Scientist: The target is the molybdopterin synthase sulfur carrier subunit from Bacteroidota: MAVIKYFGAVAEITQCTEEHIEVKNETLSDILEQLFKKYELQQLPIHIALNANLVSIEAETAIANTDEIALLPPFAGG

The starting antibody Fv is: VH: QITLKESGPTLVKPTQTLTLTCTFSGFSLDAIGASLSWIRQPPGKALEWLASIYQGDFILYNPSLKSRLTVTKDTSKNQVVLTMTNMDPVDTATYYCARAGKSGLAYWGQGTLVTVSS VL: DIQMTQSPSSLSTSVGDRVTITCRASQDIGKALAWYQQKPGKAPKLLIYDASSLQSGVASRFSGSGSGTDFTFTISSLQPEDVATYFCQQYLYPLLTFGQGTKLEIK

Predicted starting complex, target first:
Amino acid sequence: MAVIKYFGAVAEITQCTEEHIEVKNETLSDILEQLFKKYELQQLPIHIALNANLVSIEAETAIANTDEIALLPPFAGG
Amino acid sequence: QITLKESGPTLVKPTQTLTLTCTFSGFSLDAIGASLSWIRQPPGKALEWLASIYQGDFILYNPSLKSRLTVTKDTSKNQVVLTMTNMDPVDTATYYCARAGKSGLAYWGQGTLVTVSS
Amino acid sequence: DIQMTQSPSSLSTSVGDRVTITCRASQDIGKALAWYQQKPGKAPKLLIYDASSLQSGVASRFSGSGSGTDFTFTISSLQPEDVATYFCQQYLYPLLTFGQGTKLEIK
């Protein structure tokens, strides 16, 4: 299962620091759309890291069950 | 009250490795929402973000500098260490550690000027 | 990368005057913009976040406005202690980027 990690103000909204999801054929943007809907994160500036590399929120990268996706507040905010 | 202070050498020769320490107080890096960032400013130029460390030892680096940067922490000493390899005169800058408040970087150390020169 | 362009690059004016500094983003950044004050030899000080929200402990003569690509920072009545460089910063997109700064002096 892929690992989703939440930091800073994002973790305060999700009320968890980590969760696991089973990925079949989703892209990064598919997964993020699901998470933003689930936690109502649309009103926050959120940065995304895939395997500790900053990526575009719109990336169409295929996600594997070995991947780690981090949702972070902006670096100007904590 | 939150405080941060940078320490390390002020003069480094080209090709050497720079090691800087940020000593902080008033917060824990293991707490949810905790973060600490390294920022530099060349003389007379704009600030540049280098790296950030979050709770759980999650670290992000500026992609253009990632191969040269390492951040580590020692929670028992309230310290974060930045290591930057292969220093060059263009890396001459004031180096800051900083932490976000509600939004924006609300807490800064005083900065330390590092000069890279023969 | 998002380019942040400030105007003017420097400004000299009198105590009591209203000061206006603008910041333009190369792409729409919503309201994800901060303003900082920096005095020579000192660390930056956060004044404004989210384009218009005043940071705790900051004087009410400082204000910010705007959204999207065009942002304005205002000092309603310049004081002697406001001599500094002011710069904006966007944080909507990765690779946080800062404006080049506006140096403010008193005549």

Colleague: Every structure and outcome here is computed rather than measured, with each effect judged from a predicted interface.

Scientist: Numbering each chain sequentially, suppose heavy-chain L60T and light-chain Y93D are introduced. What happens to predicted binding?

Colleague: It probably weakens. Heavy-chain Leu60 lies against target Ala52, Leu54 and Leu72, while the shorter, polar threonine reaches only Leu54. Light-chain position 93 grazes target His47 either way. Lost hydrophobic contact may outweigh new heavy-chain hydrogen bonds to target Gly77 and Gly78, though neither edit is isolated. The start remains the working design.

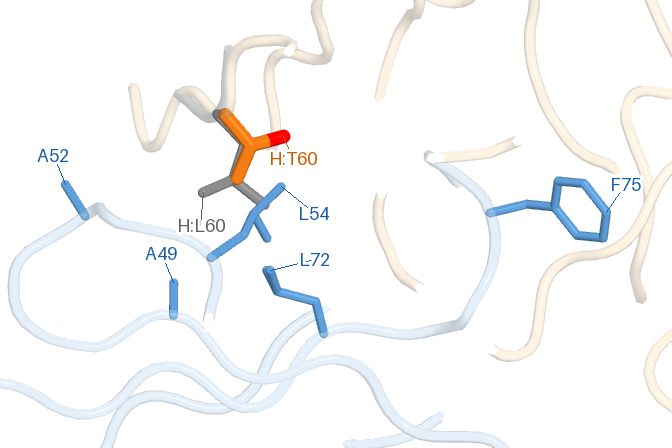
Heavy-chain L60T near target Ala52, Leu54 and Leu72, with the old side chain gray, the new orange and target residues blue. Each close-up shows one of several predicted models, with close polar atoms joined by dashes; the text counts only contacts that most of the models share.

Scientist: Does heavy-chain L105F retain, exceed or fall short of the working design's predicted binding?

Colleague: It roughly retains it. Leucine contacts target Ala76, whereas phenylalanine meets target Phe75, and heavy-chain Ser35 and Tyr54 take up the alanine. That looks like an even trade, and leucine stays.

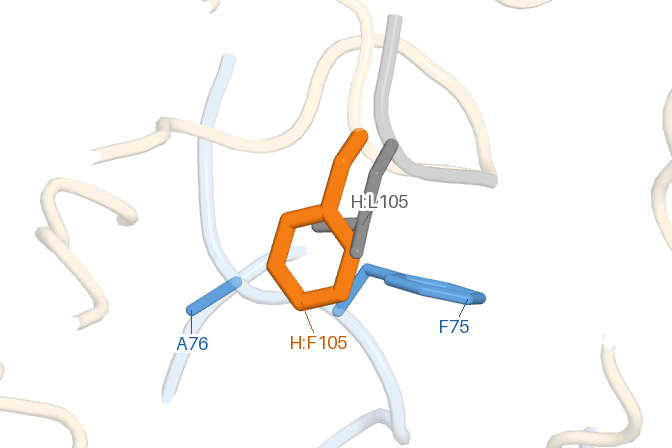
Heavy-chain L105F beside target Phe75 and Ala76.

Scientist: Would light-chain Y93S be expected to bind more weakly or more strongly?

Colleague: More strongly, most likely, so it joins the working design. Both side chains only brush target His47, so their own contacts don't explain the gain. Neighbouring light-chain Leu95 now meets target Leu54, suggesting that the small serine lets the loop settle differently.

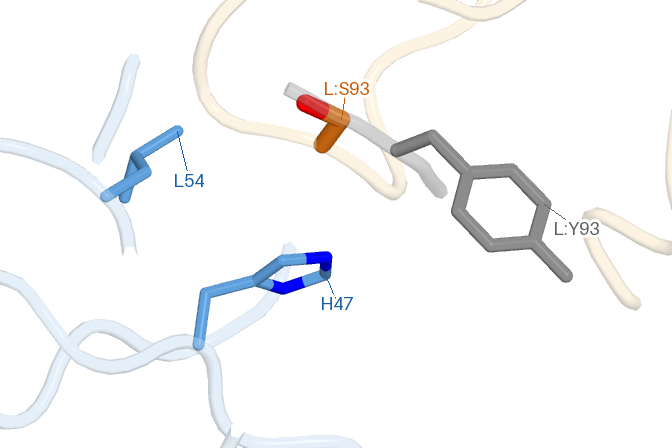
Light-chain Y93S near target His47 and Leu54, with the old binder laid onto the new pose.

Scientist: Does heavy-chain S52K with light-chain L96F retain less predicted affinity than the working design?

Colleague: Yes, it retains less, and both are dropped. Neither original residue has a steady target contact here, and both replacements merely skim target Phe75. They may add bulk, and with lysine a charge, for little return, but the contacts show no clear cause.

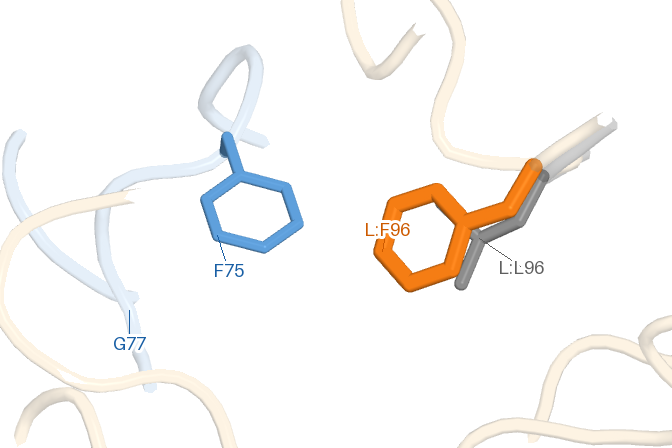
Light-chain L96F near target Phe75 and Gly77.

Scientist: Suppose heavy-chain G56L goes in. What happens to modelled binding?

Colleague: It probably weakens, leaving the working design unchanged. This CDR-H2 glycine hardly reaches target Lys5. Leucine rests against target Lys5 and Thr17 and hydrogen-bonds to that lysine through its backbone. However, heavy-chain Gln55 loses its hydrogen bond to the backbone of target Tyr6, which may cost more than the new contacts provide.

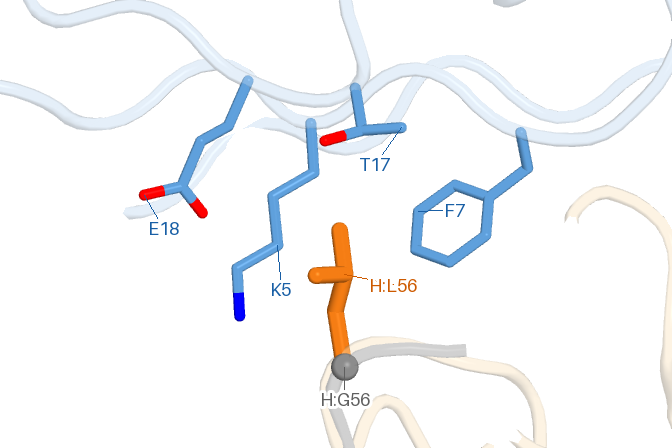
Heavy-chain G56L among target Lys5, Phe7, Thr17 and Glu18.

Scientist: Does heavy-chain G56L paired with light-chain A32Y retain, exceed or fall short of the working design's predicted binding?

Colleague: It far exceeds it, and both carry forward. The leucine makes the same trade as before. In CDR-L1, alanine has no lasting contact, but tyrosine reaches target Pro45 and Pro74, and light-chain Leu92 and Ser93 now press against target His47. Since G56L alone fares worse, the gain points to A32Y, plausibly because aromatic rings sit well against prolines.

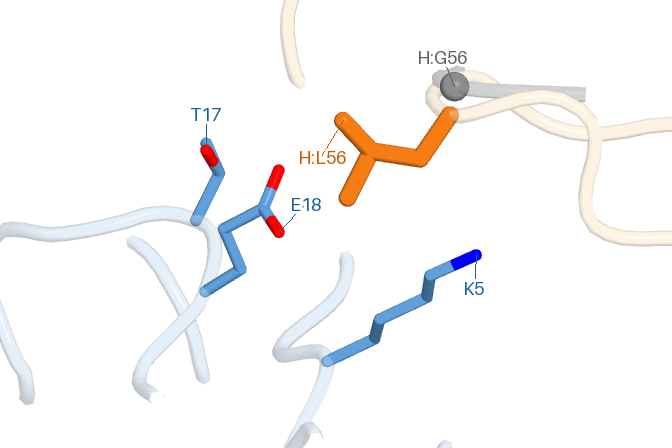
Heavy-chain G56L beside target Lys5, Thr17 and Glu18.

Scientist: Would light-chain Y32M make predicted binding weaker or stronger?

Colleague: Weaker, most likely, so tyrosine stays. Methionine keeps target Pro74 but loses Pro45, and contacts elsewhere with target His47 and Glu68 slip. A slender, flexible side chain seems unable to span both prolines as the ring does.

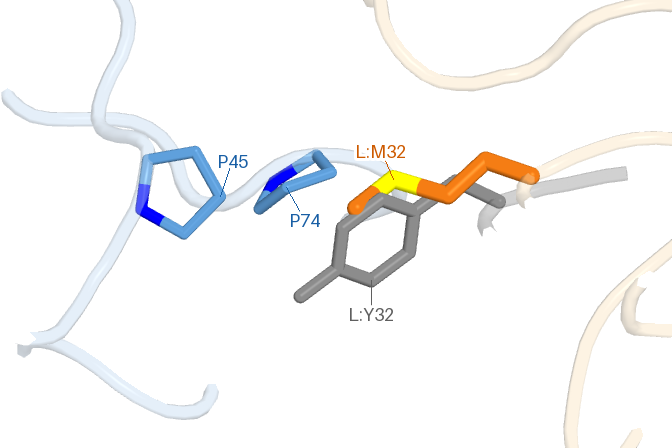
Light-chain Y32M with target Pro45 and Pro74.

Scientist: Does the variant with heavy-chain G33H and Q55P retain less computed affinity?

Colleague: No, it holds more, and becomes the working design. In CDR-H1, glycine makes backbone hydrogen bonds with target Gly77 and Gly78. Histidine instead nestles against those two and target Gly8 and Glu12, hydrogen-bonding to the glutamate. Heavy-chain Ile32 also gains a backbone bond to target Gly8. Proline contacts target Phe7 just as glutamine does. Histidine looks the likelier contributor, but no variant separates the two.

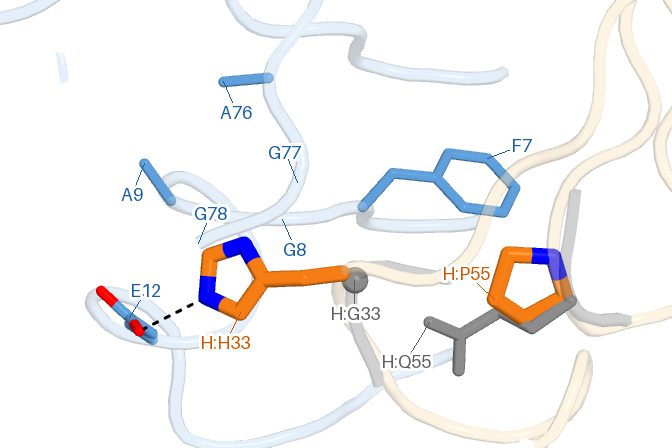
Heavy-chain G33H and Q55P near target Phe7, Gly8, Glu12, Gly77 and Gly78.

Scientist: Suppose heavy-chain H33T and L56W are introduced. What happens to expected binding?

Colleague: It probably weakens sharply, so neither stays. Threonine only grazes histidine's partners and loses the hydrogen bond to target Glu12, presumably for lack of reach. Tryptophan keeps target Thr17 and adds Phe7, but gives up leucine's packing and backbone bond with target Lys5. Either loss could matter.

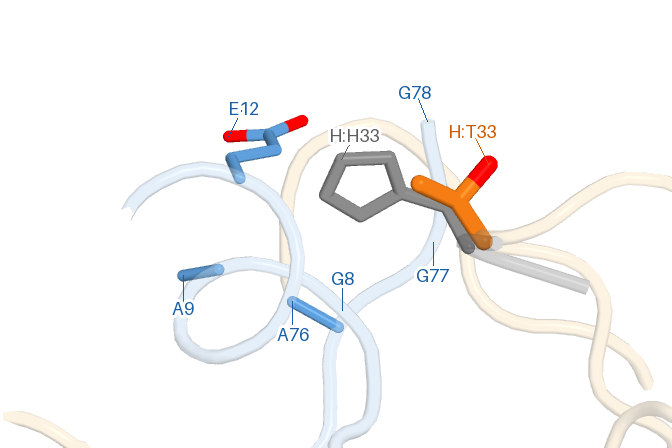
Heavy-chain H33T near target Gly8, Glu12, Gly77 and Gly78.

Scientist: Does heavy-chain L60Y with light-chain Y32G match, exceed or fall short of the working design's predicted binding?

Colleague: It falls far short and is set aside. The variant has no reliable modelled placement, so its contacts are unknown. Glycine removes the ring that spans target Pro45 and Pro74, and tyrosine might crowd leucine's spot beside target Ala52, but these are only possible causes.

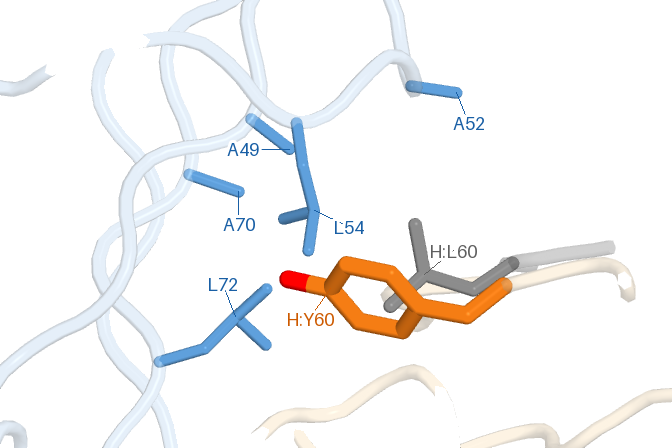
Heavy-chain L60Y near target Ala52, Leu54 and Leu72, with the variant laid onto the earlier design's pose.

Scientist: Would light-chain P94T be predicted to bind more weakly or more strongly?

Colleague: More weakly, most likely. This CDR-L3 proline touches target His47, Leu54 and Leu72, and threonine keeps only Leu72. The compact, rigid ring probably both fits this patch and shapes the loop, and it stays.

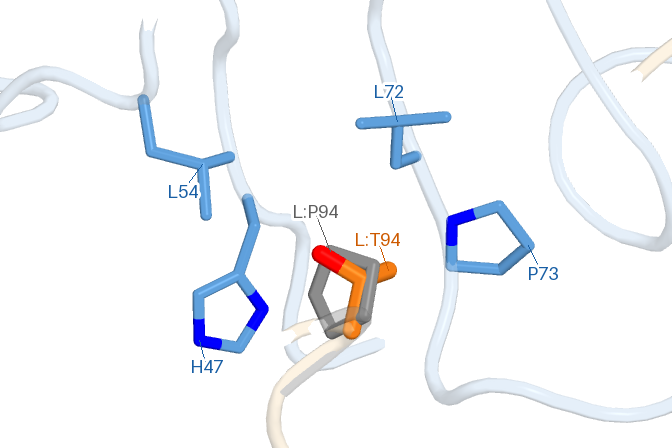
Light-chain P94T beside target His47, Leu54 and Leu72.

Scientist: Does heavy-chain Y54L with light-chain P94M retain less modelled affinity?

Colleague: Yes, far less, so both are discarded. Tyrosine covers target Phe7, Leu72 and Phe75, while leucine reaches just Phe7. Methionine keeps target Leu72 and picks up Phe75, but loses proline's contacts with target His47 and Leu54. Hydrophobicity alone seems a poor substitute for the rings' shapes, though each edit's share is unclear.

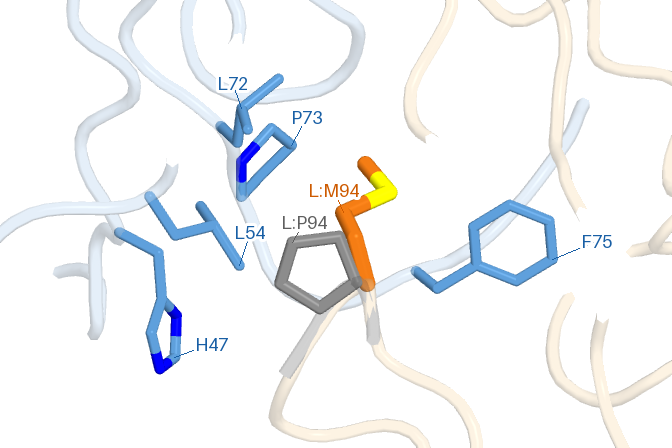
Light-chain P94M among target His47, Leu54, Leu72 and Phe75.

Scientist: Suppose heavy-chain F58V is introduced. What happens to predicted binding?

Colleague: It probably weakens greatly, so phenylalanine stays. Its ring extends from CDR-H2 to target Phe7, Ala49, Ala52, Glu68, Ala70 and Leu72, and valine keeps only Phe7. The small alanines apparently leave a hollow that takes a large side chain to fill. Light-chain Tyr91 also loses its backbone hydrogen bond with target Phe75.

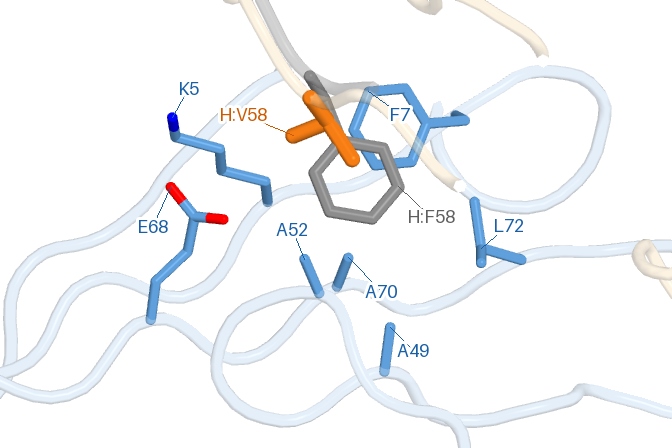
Heavy-chain F58V with target Phe7, Ala49, Ala52, Glu68, Ala70 and Leu72.

Scientist: And does heavy-chain F58M retain, exceed or fall short of the working design's computed binding?

Colleague: It falls short, though by less than valine, and is not kept. Methionine holds target Phe7, Ala52 and Ala70 but misses Ala49, Glu68 and Leu72. The order of phenylalanine, methionine and valine suggests that fuller coverage of this patch helps.

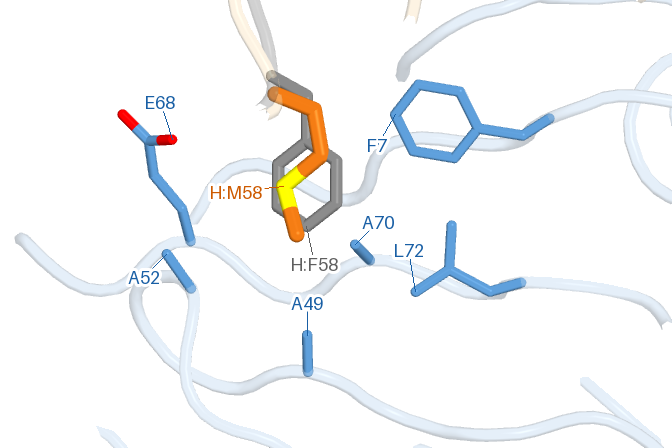
Heavy-chain F58M with target Phe7, Ala49, Ala52, Glu68, Ala70 and Leu72.

Scientist: Would heavy-chain S37L and P55F make expected binding weaker or stronger?

Colleague: Weaker, most likely, and the working design stands. Leucine rests on target Phe75, which serine scarcely reaches, and phenylalanine adds target Thr17 to proline's contact with target Phe7. Heavy-chain Ala100, however, loses target Ala76. The extra bulk or the loss of proline's rigidity may shift the loops, so added contacts need not help.

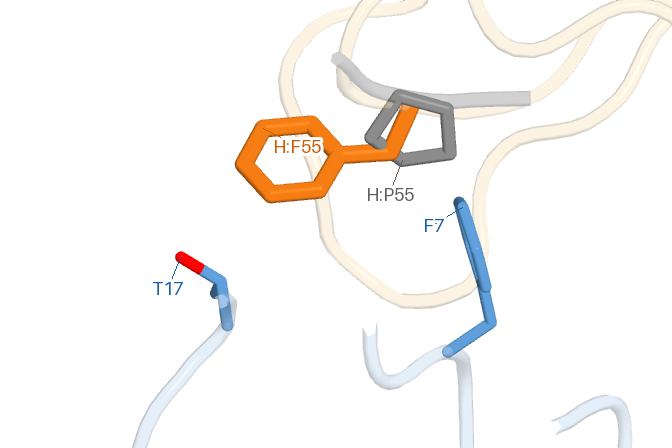
Heavy-chain P55F beside target Phe7 and Thr17.

Scientist: Does heavy-chain A100M with light-chain L96V retain less predicted affinity?

Colleague: Yes, it retains less, so neither carries forward. Methionine in CDR-H3 meets target Phe75 and Ala76 as alanine does, and valine, like leucine, meets target Phe75. Light-chain Ser93 loses target His47, and light-chain Pro94 loses target Leu54, hinting at an indirect cost through CDR-L3.

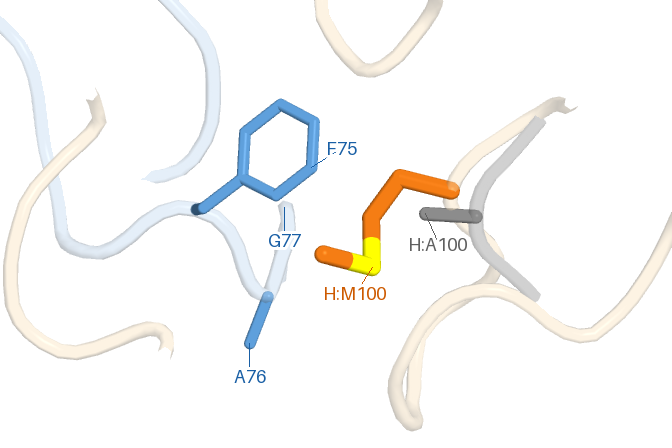
Heavy-chain A100M near target Phe75, Ala76 and Gly77.

Scientist: Which design ranks best overall?

Colleague: The one with heavy-chain G33H, Q55P and G56L and light-chain A32Y and Y93S. It has a confidently modelled interface and is predicted to bind far better than the start: VH: QITLKESGPTLVKPTQTLTLTCTFSGFSLDAIHASLSWIRQPPGKALEWLASIYPLDFILYNPSLKSRLTVTKDTSKNQVVLTMTNMDPVDTATYYCARAGKSGLAYWGQGTLVTVSS VL: DIQMTQSPSSLSTSVGDRVTITCRASQDIGKYLAWYQQKPGKAPKLLIYDASSLQSGVASRFSGSGSGTDFTFTISSLQPEDVATYFCQQYLSPLLTFGQGTKLEIK

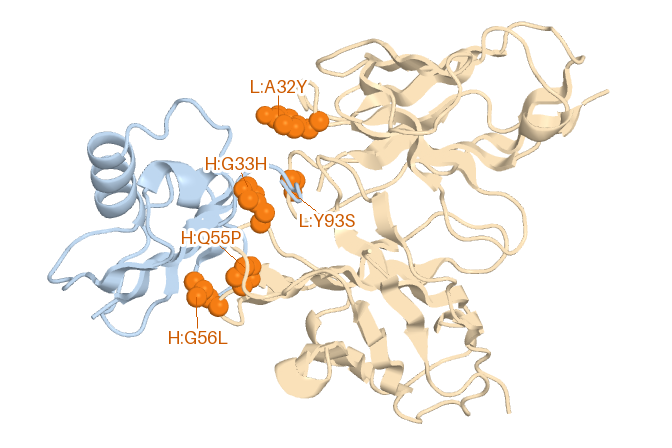
The final complex, with the target pale blue, the binder pale orange and side chains that differ from the start as orange spheres.

Scientist: What does this target want from a binder?

Colleague: The predictions favor rings that span several target residues: heavy-chain Phe58 over the alanine-rich patch, heavy-chain Tyr54 across target Phe7, Leu72 and Phe75, light-chain Tyr32 on target Pro45 and Pro74, and light-chain Pro94 against target His47, Leu54 and Leu72. They also favor a small serine at light-chain position 93. Paired edits give less certain support to heavy-chain His33 as a hydrogen-bond partner for target Glu12, and to heavy-chain Pro55 and Leu60. Heavy-chain Leu56 is carried along without evidence that it helps by itself.

The predictions disfavor swapping those rings for shorter or more flexible side chains, even hydrophobic ones. Extra bulk around target Phe75 brings no predicted gain in these variants, even where it adds contact.